# Antibody Fv design against a DUF6471 domain-containing protein

Target, a DUF6471 domain-containing protein from Betaproteobacteria: MVAVRRDWNIEARRLLKREMASAGVGYEELSAALLLQGLNLSPKVLANKVNRGTFTLAFFMQCMAILKVGQVRLA

Starting Fv, numbered sequentially along each chain: VH: QVQLVQSGSELKKPGASVKVSCKASEYKFKLLYANWVKQAPGQGFEWMGWITAVKGDTTYAQGFTGRFVFSLDTSVSTAYLQISSLKAEDTATYYCANPTVKGEMYWGQGTTVTVSS VL: DVVMTQTPPSLPVNPGEPASISCRSSQSLLNQLGDTLLHWYLQKPGQSPQLLIYKASNRFSGVPDRFSGSGSGTDFTLKISWVEAEDVGVYFCSQNLHGQLTFGGGTKLEIK

This is the structural model for those sequences.
Amino acid sequence: MVAVRRDWNIEARRLLKREMASAGVGYEELSAALLLQGLNLSPKVLANKVNRGTFTLAFFMQCMAILKVGQVRLA
Amino acid sequence: QVQLVQSGSELKKPGASVKVSCKASEYKFKLLYANWVKQAPGQGFEWMGWITAVKGDTTYAQGFTGRFVFSLDTSVSTAYLQISSLKAEDTATYYCANPTVKGEMYWGQGTTVTVSS
Amino acid sequence: DVVMTQTPPSLPVNPGEPASISCRSSQSLLNQLGDTLLHWYLQKPGQSPQLLIYKASNRFSGVPDRFSGSGSGTDFTLKISWVEAEDVGVYFCSQNLHGQLTFGGGTKLEIK
Repeated sequence: MVAVRRDWNIEARRLLKREMASAGVGYEELSAALLLQGLNLSPKVLANKVNRGTFTLAFFMQCMAILKVGQVRLA
Repeated sequence: QVQLVQSGSELKKPGASVKVSCKASEYKFKLLYANWVKQAPGQGFEWMGWITAVKGDTTYAQGFTGRFVFSLDTSVSTAYLQISSLKAEDTATYYCANPTVKGEMYWGQGTTVTVSS
Repeated sequence: DVVMTQTPPSLPVNPGEPASISCRSSQSLLNQLGDTLLHWYLQKPGQSPQLLIYKASNRFSGVPDRFSGSGSGTDFTLKISWVEAEDVGVYFCSQNLHGQLTFGGGTKLEIK
């Protein structure tokens, strides 16, 4: 039972943005690293994808690997 | 339209070092990543690895984890490949190569390193 | 590692005849955006590779329409509908998915 209403898309966005900020990595740098792995997203398109918060778990895990994040706290 | 311009070819003795540069031709363009590729004379292409501006992260292909060091200087949009303790087997043309957002791949013109005694 | 198997290694053709080069990968080259990261290059003697086809089927700017690419998943073909003298060189397929850049062994196209 959720005591407070949550928007899980906003939670997903916040989580990914939090890890990017902690790593000091902006959209230009993340876009470049994804491009090297064969994911062709401009910085603008990438920002929109992150902000929507509807990205797949696979995409999130790929971003965590690029950011060198081995653990992610959900709370 | 970005071109990758590499430093000139070099003749070296065994045991020496060489530093190859790869520069994005547009002055204001940031070079945030680079792949390095080796082509020995008469051979195909061998991926050496890549470097990215994300925490200076590097990946070296198997066989290139020792005497080979990638570096990236984003302030001058230049990637570098340094090879230490040169051996005859290092004689090759070295390319930087980068994908684009459109899915294309741009190659530098190549830098030939010749190692002879 | 993604293994790229390219055939044939040598391709002598008469001018004006078609040519076909095959490339097979050990893993799918389709990414999560629906792009197929298989590319074709021509390397003329003494030159760097020049891009012909990107993402399996897209001609690069300035490449004649007699060059075409096809295929999906793991099997890919480069076709030249008629060969000209200027097409001589070594053709390579490459892939840049899976965090590495790997190449086919090359096909040397020669005029008979």

Every structure and binding outcome described here came from computation, not from experiment.

1. Heavy-chain L32K lowered the predicted affinity. The CDR-H1 leucine had rested against target helix residues E28 and A32. Lysine formed salt bridges with target E28 and E29 but gave up A32, while heavy-chain K55 lost target A23 and L67, and heavy-chain V101 lost target L41. The new charge pairs apparently did not repay these losses, and the starting design remained the parent sequence.

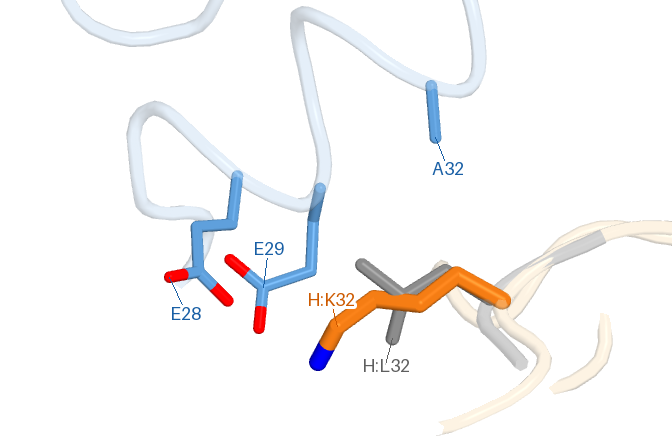
Heavy-chain L32K beside target E28, E29 and A32, with the old side chain in gray, the new one in orange and target residues in blue. Each close-up shows one of several predicted models, with close polar atoms joined by dashes; the text goes by what most predictions agree on, which may be fewer bonds.

2. Heavy-chain I51T/light-chain N96G underperformed in silico and was dropped. Heavy-chain I51, in CDR-H2, had only grazed target L36, and threonine made no lasting contact. In CDR-L3, glycine stayed near target Q37 and G38 but no longer reached L35 or L36. Heavy-chain K55 again lost target A23 and L67. Neither change could be blamed alone.

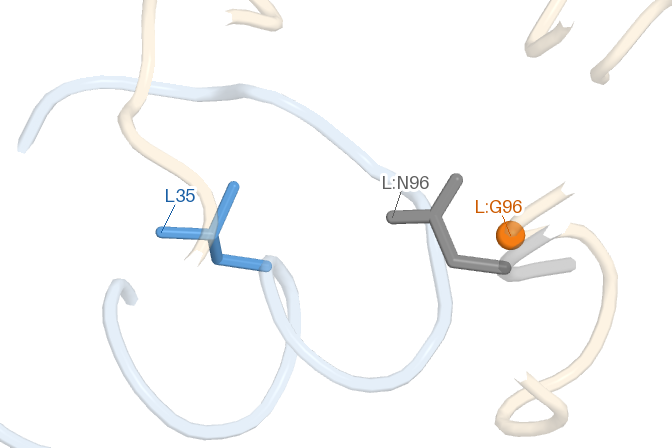
Light-chain N96G beside target L35.

3. With heavy-chain W50N/D57N, the modelled interaction got stronger. In CDR-H2, the smaller N50 still lay against target L36. Position 57 traded its salt bridge with target K68 for contact with I66 and a hydrogen bond to its backbone. Heavy-chain G56 gained a backbone hydrogen bond to target K68, and heavy-chain V101 reached target L35, although heavy-chain K55 lost its contacts. Unlike aspartate, asparagine can donate a side-chain hydrogen bond, which may have helped, but neither change was tested alone. Both entered the parent sequence.

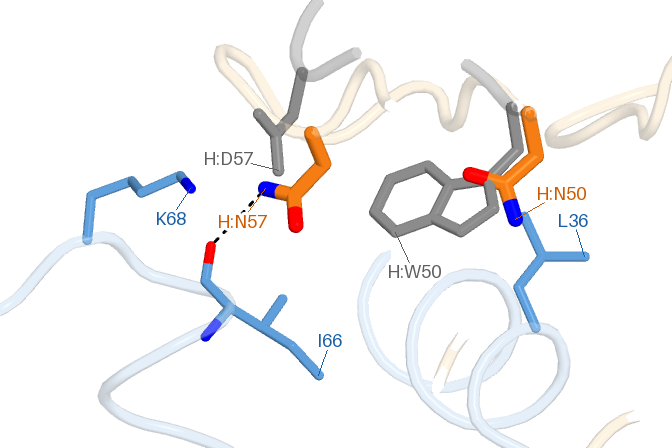
Heavy-chain W50N/D57N with target L36, I66 and K68.

4. Heavy-chain V101P weakened the modelled interaction and was not carried forward. The CDR-H3 valine had touched target L35 and S42. Proline kept L35 and made a backbone hydrogen bond to target N40, but lost S42. The hydrogen bonds from heavy-chain G56 and N57 also disappeared, suggesting that stiffening this loop disturbed the fit of CDR-H2.

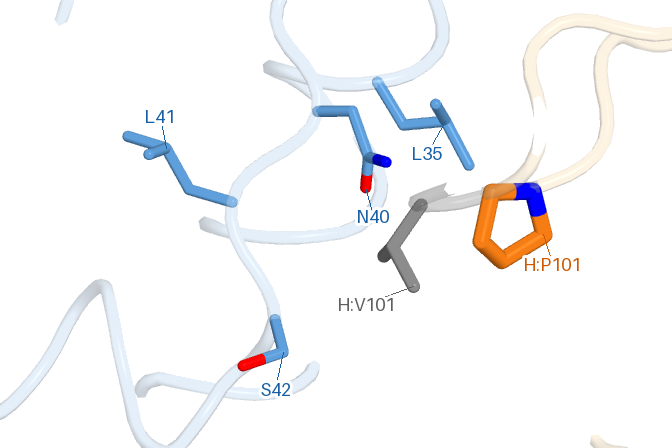
Heavy-chain V101P with target L35, N40, L41 and S42.

5. Light-chain L37N left the predicted affinity about the same. This CDR-L1 position still sat against target G38 and now hydrogen-bonded to its backbone. Other light-chain residues added contacts with target G38, L39 and F59. The cost of taking an amide out of water may have offset these gains, and leucine stayed.

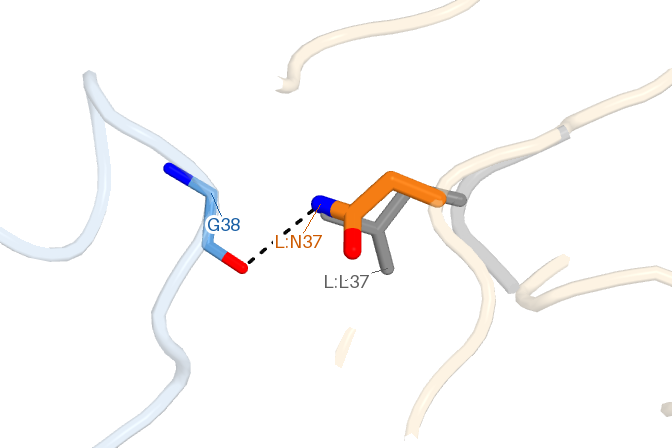
Light-chain L37N beside target G38.

6. For heavy-chain V101D, predicted affinity was far lower than for the parent sequence. Aspartate made a backbone hydrogen bond to target N40 but lost valine's contacts with target L35 and S42, and the salt bridge between heavy-chain K30 and target E28 broke. A negative charge probably suited this partly hydrophobic patch poorly, and the mutant was discarded.

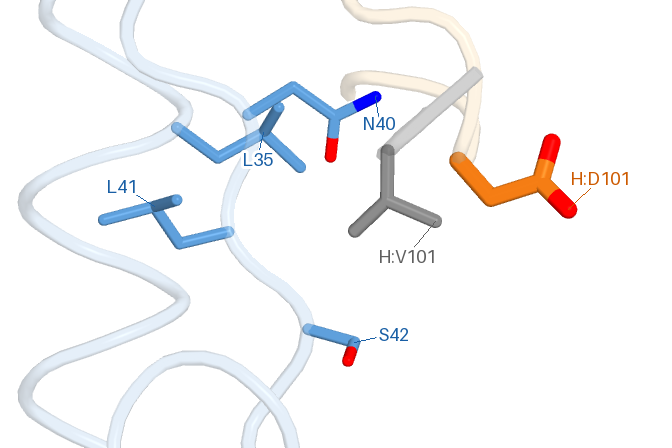
Heavy-chain V101D with target L35, N40, L41 and S42.

7. Heavy-chain I51W performed much like the parent sequence in silico and was not adopted. Tryptophan, like isoleucine, merely brushed target L36, so the extra bulk bought no new interface. Neighbouring heavy-chain T52 lost its contacts with target A33 and L36 at no evident cost.

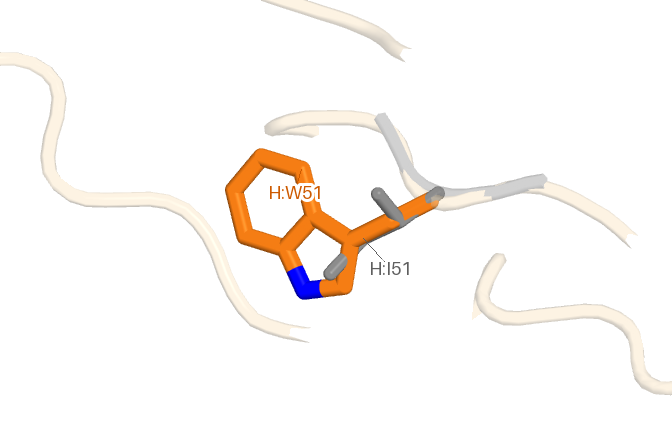
Heavy-chain I51W, with no target residue close enough to be drawn.

8. Heavy-chain I51V/light-chain N96D gave a lower predicted affinity and was set aside. Both positions remained marginal, with valine near target L36 and aspartate near target Q37 and G38. Light-chain H98 gained a backbone hydrogen bond with target Q37, but heavy-chain V54 lost target I66 and heavy-chain V101 lost target L35. Those hydrophobic losses may explain the result. Both mutants that replaced light-chain N96 also altered heavy-chain I51, so the two positions could not be separated.

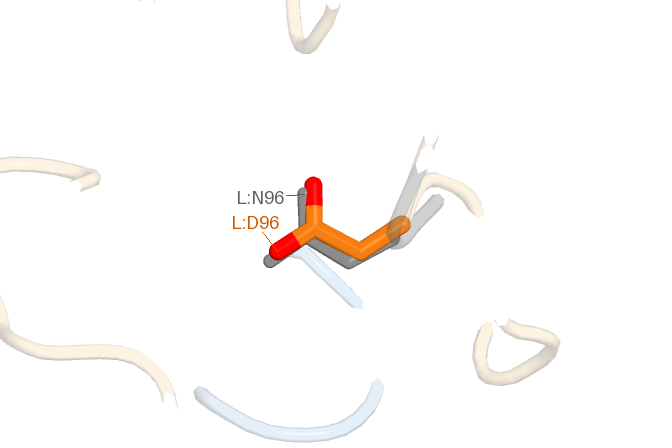
Light-chain N96D, with no target residue near enough to be shown.

9. Heavy-chain G103N underperformed in silico, so glycine stayed. The CDR-H3 glycine had skimmed target N40, and asparagine added only faint contact with target L35 and G38. Light-chain H98 again bonded to target Q37, but heavy-chain V101 came away from target L35 and S42. Glycine may have allowed a loop shape that held position 101 in place.

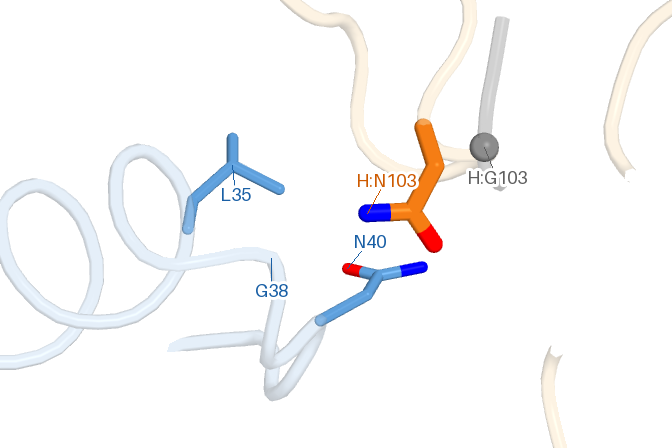
Heavy-chain G103N with target L35, G38 and N40.

10. After heavy-chain V54A, the modelled interaction was about as strong as before. The CDR-H2 valine had nestled against target V25, E29 and I66, whereas alanine kept only E29. Heavy-chain K30, T52 and G56 also lost contacts, but heavy-chain K55 picked up target V25, L67 and K68, which perhaps compensated. The parent sequence kept valine.

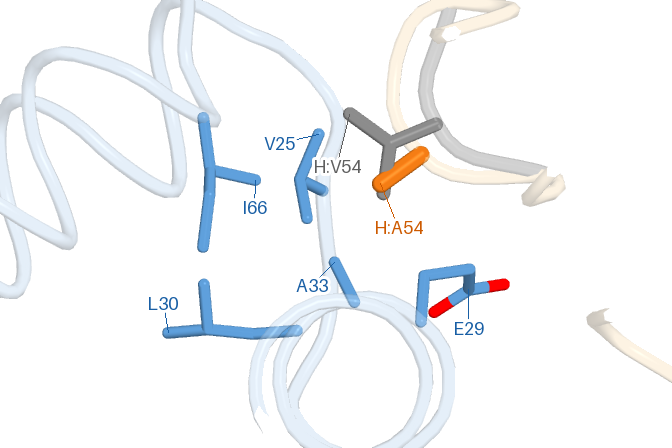
Heavy-chain V54A with target V25, E29, L30, A33 and I66.

11. Heavy-chain T52A raised the predicted affinity and joined the parent sequence. The CDR-H2 threonine had contacted target A33 and L36. Alanine kept only A33, and heavy-chain P99 also lost target L36. These losses did not explain the improvement, though a small nonpolar side chain may have sat more comfortably against the helix.

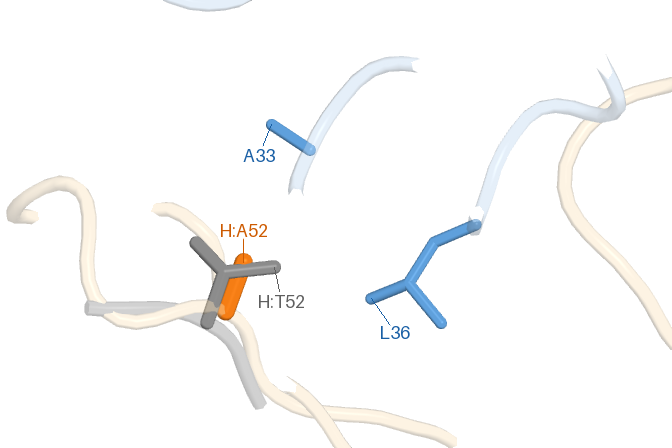
Heavy-chain T52A beside target A33 and L36.

12. Heavy-chain V101P, tried again, outperformed the parent sequence in silico and was kept. This time proline preserved all of valine's contacts, now target L35, L41 and S42, and heavy-chain P99 regained target L36. The rigid ring may have steadied a loop that already fitted. Only heavy-chain T52A distinguished this mutant from mutant 4, so a change in one loop had reversed the predicted effect of a change in another.

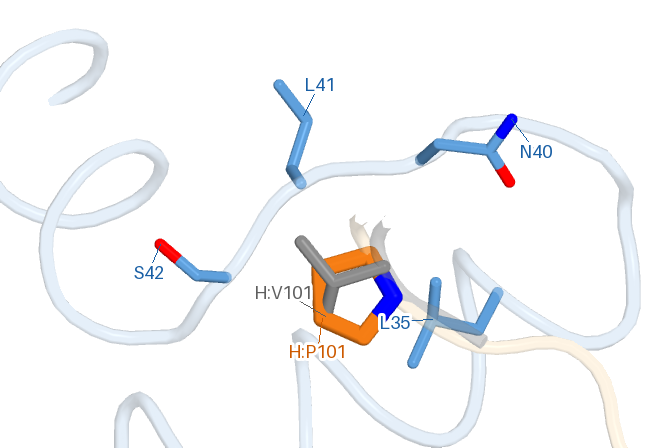
Heavy-chain V101P beside target L35, N40, L41 and S42.

13. Heavy-chain N50D/light-chain D35S made the modelled interaction far weaker and was rejected. Heavy-chain D50 still lay against target L36, but heavy-chain P99 lost that leucine. In CDR-L1, serine lost the aspartate's slight contact with target N40. A charge beside target L36 was plausibly costly, although the light-chain change could equally have been responsible.

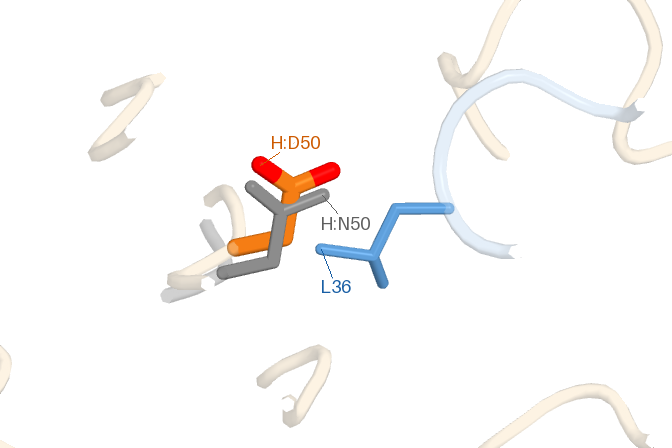
Heavy-chain N50D beside target L36.

14. Heavy-chain N35A/light-chain D35S underperformed by a wide margin in silico and was dropped. In CDR-H1, alanine lost a glancing contact with target L36, while the light-chain serine stayed marginally near target N40. Light-chain H98 lost a backbone hydrogen bond with target Q37, and heavy-chain P101 gained one to target N40. Light-chain D35S, shared with the previous mutant, was a suspect but was never tested alone.

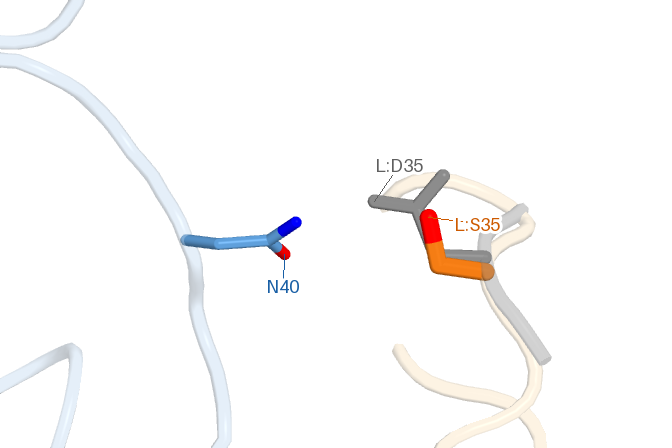
Light-chain D35S beside target N40.

15. With heavy-chain V54N, predicted affinity was far lower, and valine stayed. Asparagine kept target V25 and hydrogen-bonded to the backbone of target I66, but no longer fitted against E29 or I66. Heavy-chain N57 also lost its snug contact with target I66. Since alanine had been tolerated here, the likely problem was a polar amide in a largely hydrophobic site.

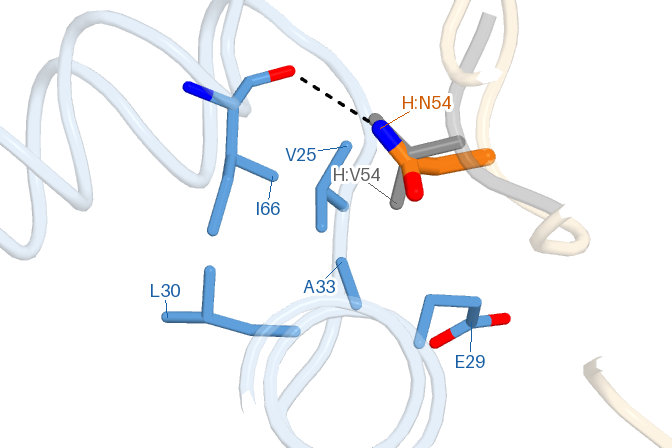
Heavy-chain V54N with target V25, E29, L30, A33 and I66.

The best design overall was mutant 12, carrying heavy-chain W50N/T52A/D57N/V101P and an unchanged light chain. Its predicted affinity was far higher than that of the starting design, and its interface was modelled with confidence.

Final sequence: VH: QVQLVQSGSELKKPGASVKVSCKASEYKFKLLYANWVKQAPGQGFEWMGNIAAVKGNTTYAQGFTGRFVFSLDTSVSTAYLQISSLKAEDTATYYCANPTPKGEMYWGQGTTVTVSS VL: DVVMTQTPPSLPVNPGEPASISCRSSQSLLNQLGDTLLHWYLQKPGQSPQLLIYKASNRFSGVPDRFSGSGSGTDFTLKISWVEAEDVGVYFCSQNLHGQLTFGGGTKLEIK

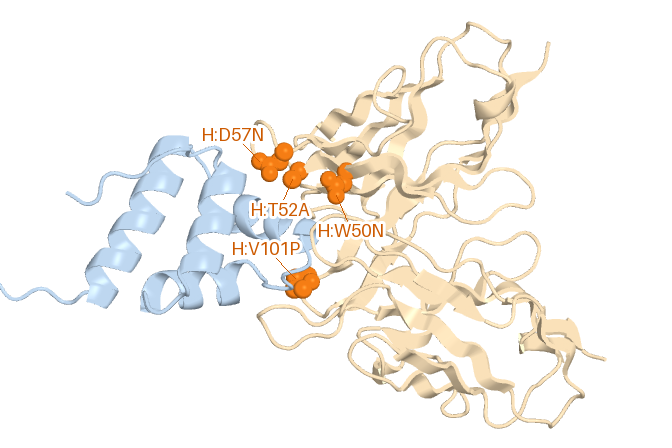
The whole final complex, with the target in pale blue, the binder in pale orange and the side chains that differ from the start as orange spheres.

The predictions favored uncharged heavy-chain residues over the target helix from A32 to L36: aromatic Y33, compact N50, small A52 and the ring of P99. They favored leucine over lysine at heavy-chain position 32, despite the target's nearby glutamates. Around target I66, they favored a small nonpolar residue at heavy-chain 54 and a neutral amide at 57, the latter tested only together with N50. Heavy-chain 101 did best with a nonpolar side chain against target L35, L41 and S42, with proline preferred only once heavy-chain A52 was present.

In the favored model, light-chain N31, Q32, L33 and L37 covered the target loop at G38, L39 and L41, with the amides supplying hydrogen bonds and the leucines nonpolar surface, although position 37 also accepted asparagine. Light-chain Q32 also bonded to target Q62, and light-chain H98 paired backbone to backbone with target Q37.

The predictions argued against aspartate at heavy-chain 101 and asparagine at heavy-chain 54 or 103. On the weaker evidence of paired changes, they also discouraged heavy-chain N50D and N35A, and replacing light-chain D35 or N96. A new salt bridge or hydrogen bond was generally not favored when it cost close hydrophobic contact.